Fitting a minibinder to a Chloroflexota nucleotidyltransferase domain

This site posed a problem of mixed chemistry. Exposed aromatic rings lay among acidic and basic side chains and open backbone groups, so a binder had to cover greasy surface without stranding polar atoms. The target was a nucleotidyltransferase domain-containing protein from a Chloroflexota bacterium.

Target sequence: MAGKVIEIADPILAEIVRRLVDEFRPERIYLFGSRARGDATPDSDYDVLIVLDEPVERSYRYEQRASGVLWGIRWPVDVRVMSRDVFERKLSVVASLPATIGREGNLLYAA

The starting minibinder had 63 residues: PSEETKEFLSRLYRRLKRILRELRKDGSPAAKSLYFALAPIRYFTRHVLKEFYGIDYYGEYDQ

All structures and binding effects described here were computed, and none was measured. Each variant was built on the best design so far, called the template, and compared with it. Edits always refer to binder residues.

Here Y43->D + Q63->L lowered predicted binding. In helix 2, the binder's Y43 had rested against target E63, Q64 and S67 and hydrogen-bonded to S67. Aspartate gave that up and put a negative charge beside E63. Binder position 63 made no lasting contact either way, so Y43->D was the likelier cause.

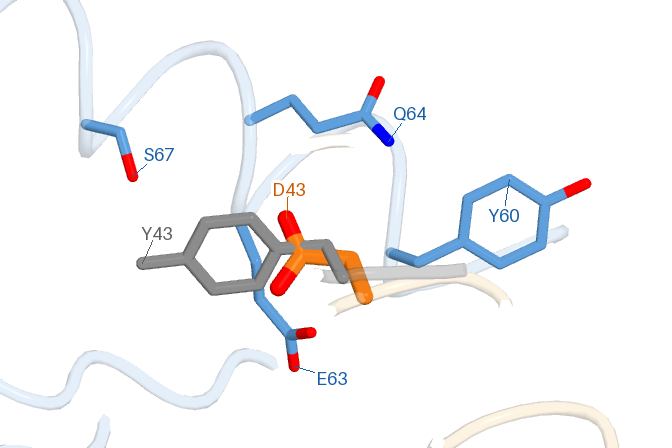
Y43->D near target Y60, E63, Q64 and S67, with the old side chain gray, the new one orange and target residues blue. Dashes in these pictures mark polar contacts in a single prediction; some don't hold up in repeat predictions, and the text doesn't count them.

Judged against the template, K25->D + G27->V + F36->W + P40->Q conferred greatly diminished predicted binding. No reliable pose emerged. The binder's F36 had covered target G68 and W71, and its P40 had met target Q64. Larger side chains may not have fitted there, but the edits could not be separated.

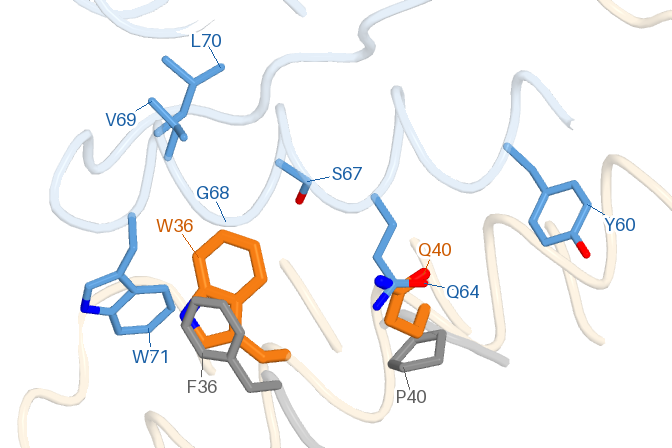
F36->W and P40->Q overlaid on the earlier pose, near target Q64, S67, G68 and W71.

Incorporating F36->Y reduced predicted affinity. The ring still lay against target G68 and W71, and its hydroxyl added a hydrogen bond to the G68 backbone. However, the binder's R24 lost its hold on target W71 and the S67 and I73 backbone. Accommodating the hydroxyl may have shifted the binder unfavorably.

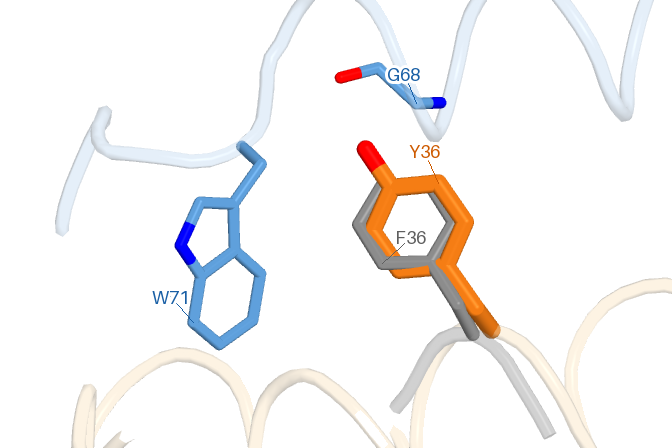
F36->Y beside target G68 and W71.

With K25->R + Q63->K, the binder appeared in the model to bind about as tightly. Arginine at the end of helix 1 only grazed target R74 and P76, and binder position 63 stayed free. The template was kept.

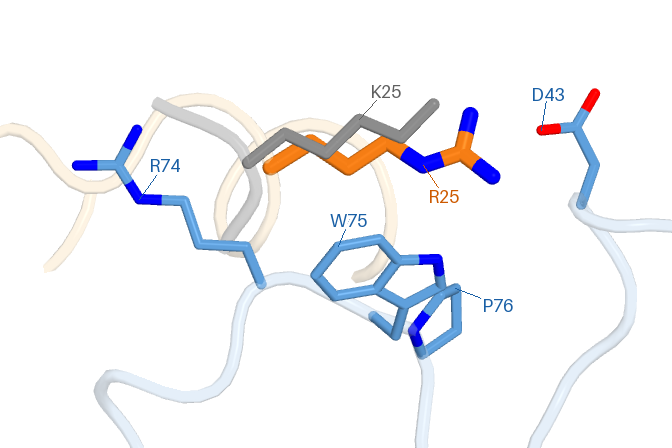
K25->R near target R74, W75 and P76.

The G27->Y + A31->Y + Y35->Q + D62->R variant was predicted to bind far less strongly, with no dependable pose. It placed bulky rings at small positions near target W71 and removed the binder's Y35, which had leaned on W71 and hydrogen-bonded to target S67. Any benefit from removing the binder's D62 near target D45, D47 and D78 was hidden.

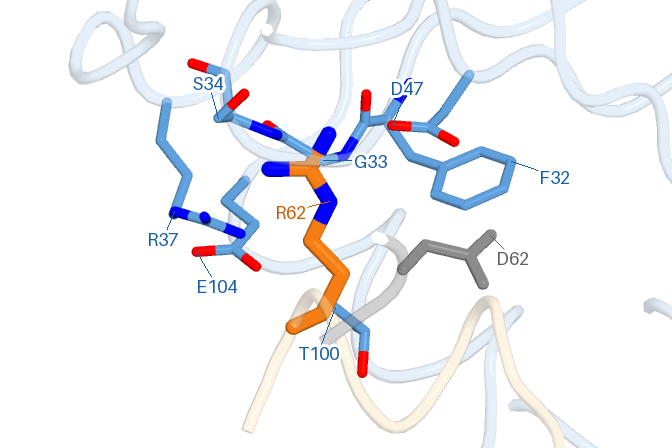
D62->R overlaid on the earlier pose, near target F32, R37 and D47.

What Y35->R produced was much weaker computed binding, again without a trustworthy pose. This single edit isolated the helix 2 tyrosine. A flexible, charged side chain apparently could not replace a ring that covered target W71 while offering a hydroxyl to target S67.

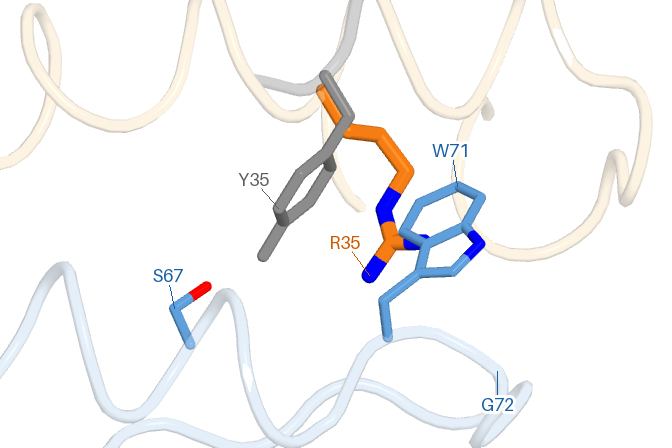
Y35->R overlaid on the earlier pose, near target S67, W71 and G72.

Here K25->I + H47->Y + F52->V + Y58->L raised predicted binding, and the variant became the template. The binder's I25 settled against target P76, and the backbone of binder residues 25 and 26 hydrogen-bonded to target R74. The binder's Y47 reached target R58 as well as Y60. Binder V52 made no contact, and L58 gave up the tyrosine's contacts with target A95 and L97. Better nonpolar coverage at 25 and 47 was a plausible explanation, though neither edit was tested alone.

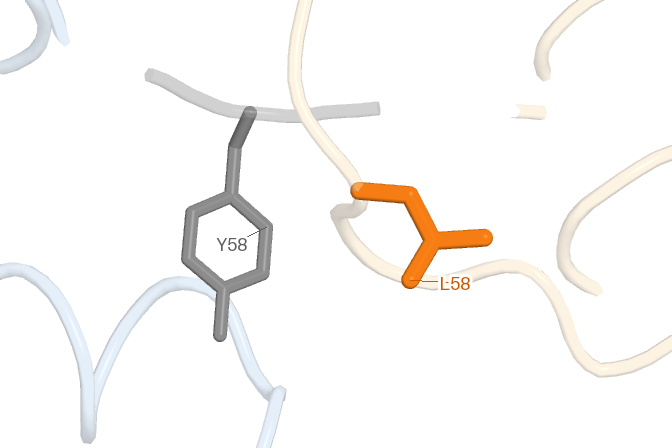
Y58->L with the old binder overlaid on the new pose and no target residue close enough to draw.

Against that template, L23->K + R42->K conferred improved predicted binding, and both edits were carried forward. Binder position 23 still only brushed target W71, while K42 in helix 2 lost the arginine's salt bridge to target D78. The contacts did not explain the gain.

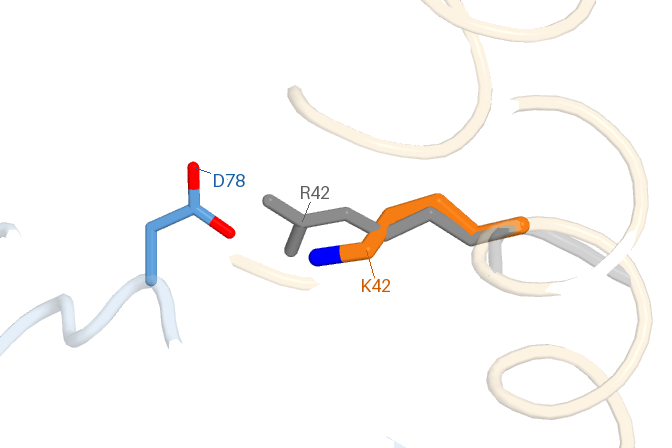
R42->K beside target D78.

Incorporating K23->A left predicted affinity essentially unaltered, so lysine stayed. Both residues merely skimmed target W71, suggesting that the lysine's charge mattered little.

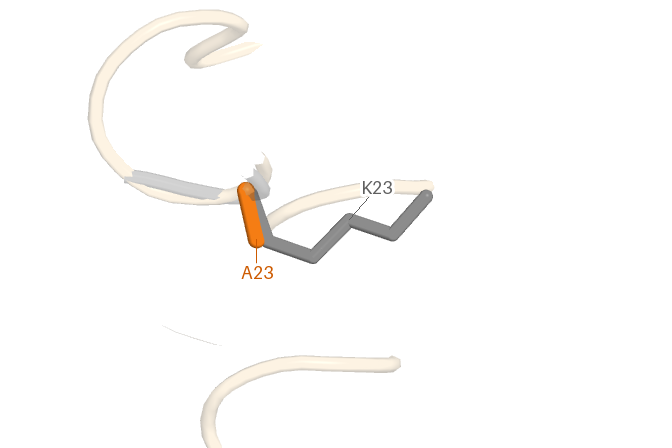
K23->A, with no target residue close enough to draw.

With K23->P + D26->T, the binder appeared to bind just as tightly in the prediction, and the template stood. Binder position 23 remained marginal. T26 kept the hydrogen bond to target R74, which used the binder's backbone and so needed no aspartate.

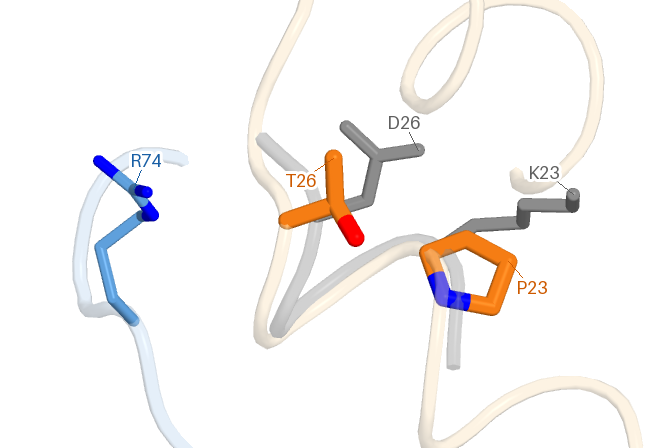
D26->T and K23->P, with target R74.

The R24->Q + D26->T variant was computed to bind about as strongly as the template and was not adopted. In helix 1, the binder's R24 had hydrogen-bonded to the backbone of target S67 and L70. Glutamine bonded to the backbone of target W75 instead and still lay against W71 and W75. A neutral polar side chain could apparently serve here too.

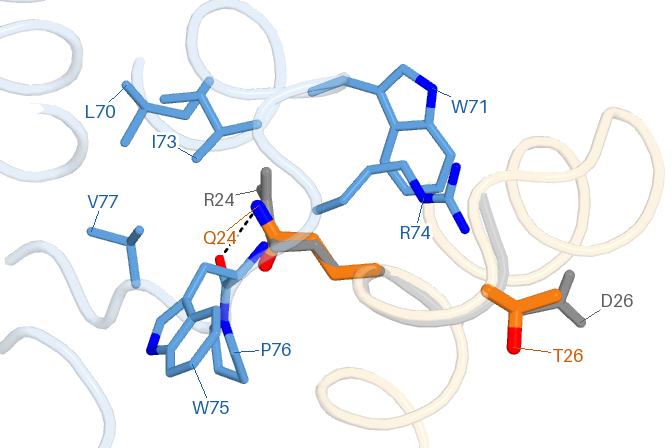
R24->Q and D26->T near target L70, W71, R74 and W75.

What I25->D + P40->T + K50->T + D56->Y produced was far weaker predicted binding. The binder's D25 lost the contact with target P76 and the backbone bond to R74. Binder T50 lost a hydrogen bond to target S59, and Y56 traded a salt bridge with target K90 for a hydrogen bond. Binder T40 gained a hydrogen bond to target Q64, but the combined losses presumably outweighed it.

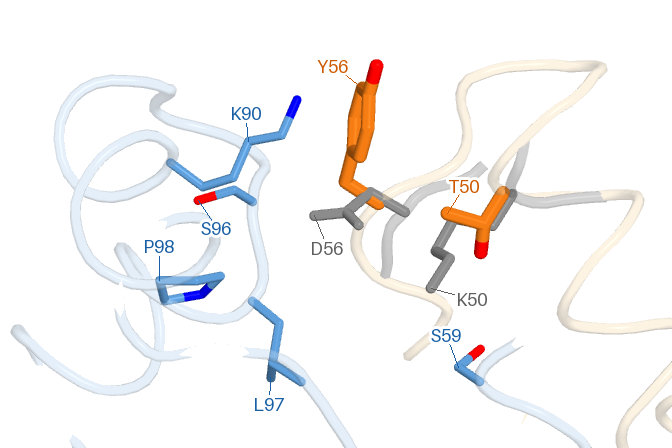
D56->Y and K50->T near target S59, K90, S96 and L97.

Here K23->M + Y35->L lowered predicted binding. The binder's L35 still touched target W71, but its R24 no longer did. Since position 23 had tolerated other residues, the leucine was the stronger suspect, suggesting that hydrophobicity alone did not replace the tyrosine.

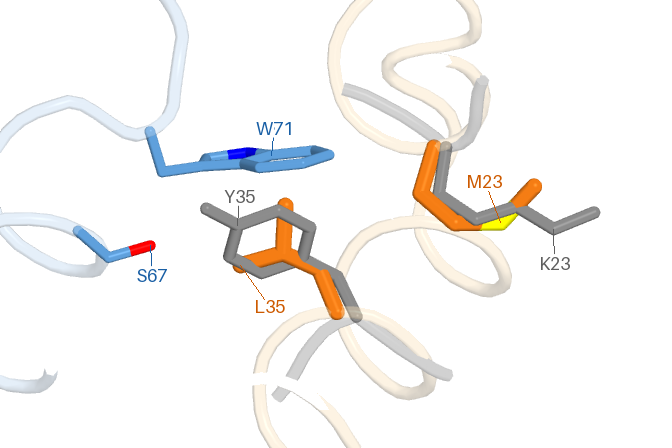
Y35->L and K23->M near target S67 and W71.

Relative to the template, I25->V + S28->T + F36->Y + F44->Y conferred diminished predicted binding. The binder's V25 and Y44 preserved their contacts, and T28 stayed peripheral. Binder Y36, however, drew away from target G68 and W71. That agreed with the poor showing of F36->Y alone, although the other edits may have contributed.

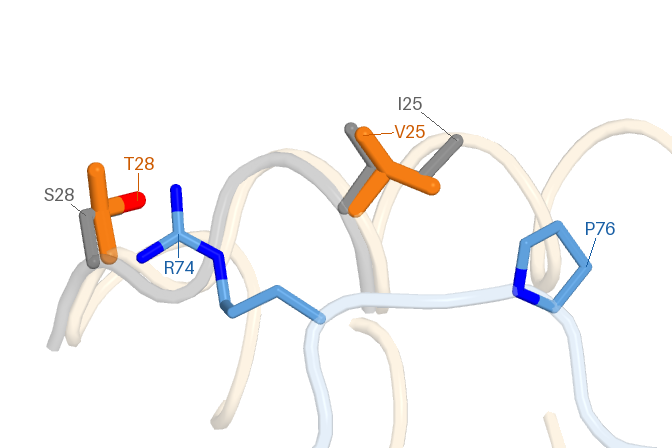
I25->V and S28->T near target R74 and P76.

Incorporating K17->H did not appreciably alter predicted affinity. In helix 1, lysine had only approached target D45 and D78, whereas histidine hydrogen-bonded to D45. The added bond brought no clear benefit, and lysine was retained.

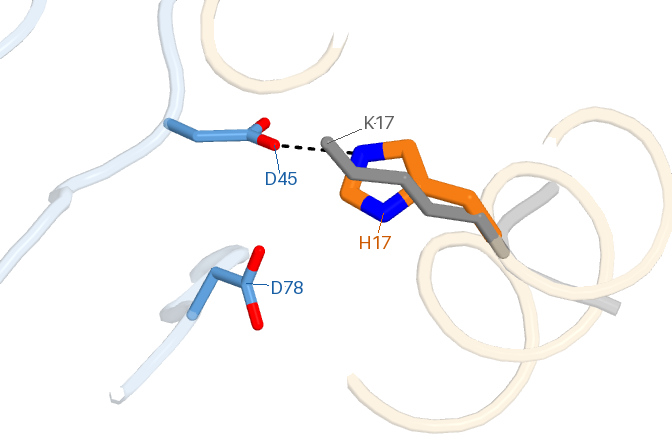
K17->H near target D45 and D78.

With L20->V, the binder appeared in the model to bind more tightly, making this the new template. Neither residue at this helix 1 position held a contact with the target. Elsewhere, the binder's R24 gained the backbone of target I73 and the ring of P76, and its Y35 bonded to the target S67 backbone, while some outlying contacts were lost. The smaller side chain may have let the helices seat differently.

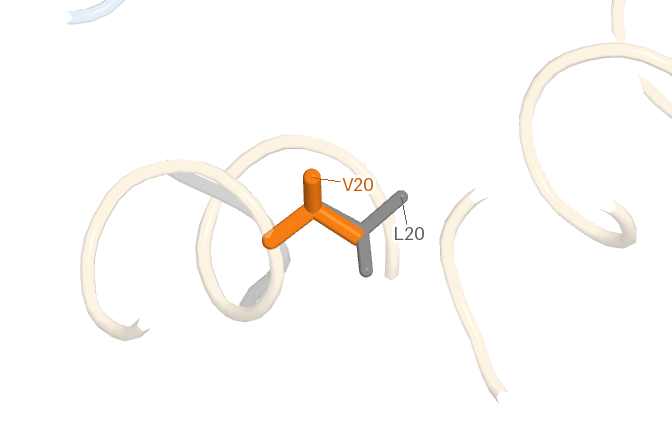
L20->V, with no target residue close enough to draw.

The Y57->V variant was predicted to bind about as strongly as the template, which was kept. Both versions of this binder loop residue only skirted target R80, and a new contact between binder Y61 and target F32 made no evident difference.

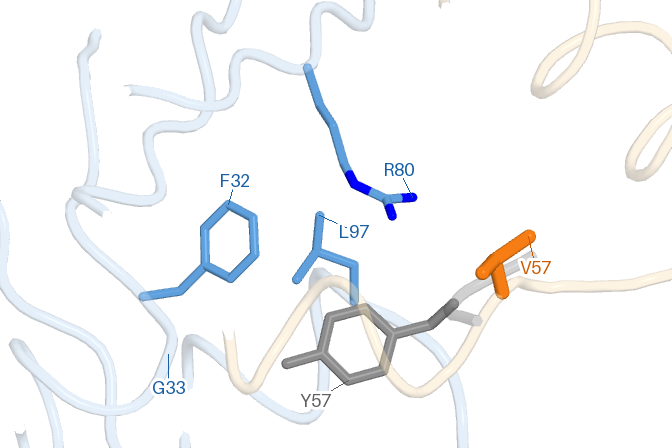
Y57->V near target F32, R80 and L97.

What R21->E + P40->G + R46->K + Q63->I produced was much weaker modelled binding, with no credible pose. The binder's R21 had formed a salt bridge with target D45, which glutamate would be expected to repel. Its R46 had bridged target E63 and D78 and bonded to the V79 backbone, a network that lysine would struggle to reproduce. Glycine also removed the proline ring that met target Q64. The blame could not be divided.

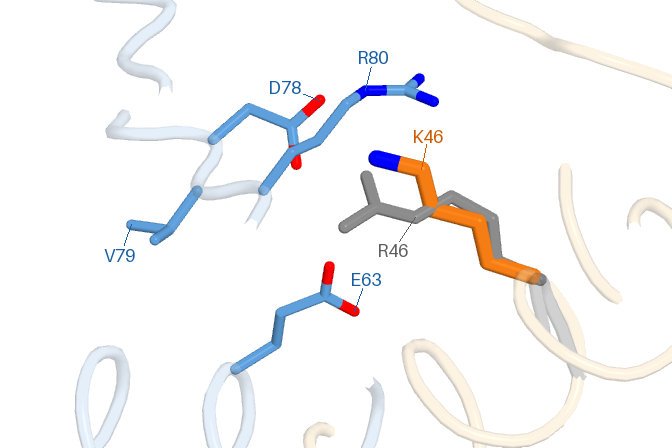
R46->K overlaid on the earlier pose, near target E63, D78, V79 and R80.

The best design overall was the L20->V template, carrying L20->V + L23->K + K25->I + R42->K + H47->Y + F52->V + Y58->L. Its predicted binding was far better than the start's, and its interface was modelled with confidence.

Final sequence: PSEETKEFLSRLYRRLKRIVREKRIDGSPAAKSLYFALAPIKYFTRYVLKEVYGIDYLGEYDQ

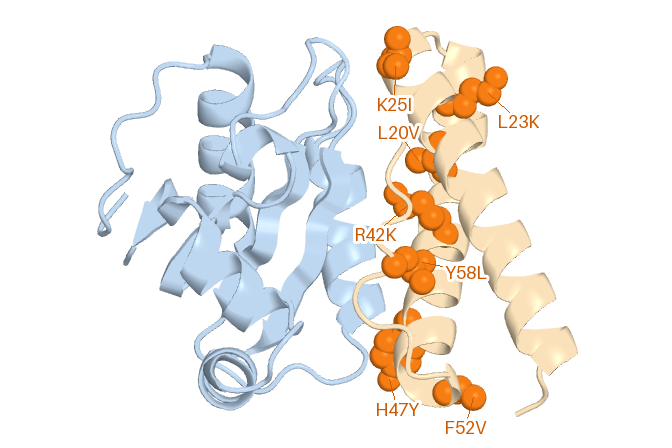
The whole final complex, with the target pale blue, the binder pale orange and side chains that differ from the start as orange spheres.

For this target, the predictions favored an aromatic face on binder helix 2. The clearest preferences were tyrosine at 35 against target S67 and W71, and phenylalanine at 36 over target G68 and W71. With less direct evidence, they favored binder Y43 along target E63, Q64 and S67, P40 against target Q64, and F44 and Y47 at target Y60.

Around that face, the best models had binder R21 and R46 meeting the target's acids, a hydrogen-bond donor at 24 reaching the target backbone, isoleucine at 25 against target P76, and the smaller valine at 20. Binder positions 23, 26 and 57 looked tolerant. The predictions argued against replacing binder Y35 or adding a hydroxyl at 36 and, from combined edits only, against acids at 21, 25 or 43. An extra hydrogen bond or salt bridge was not in itself a reliable sign of better predicted binding.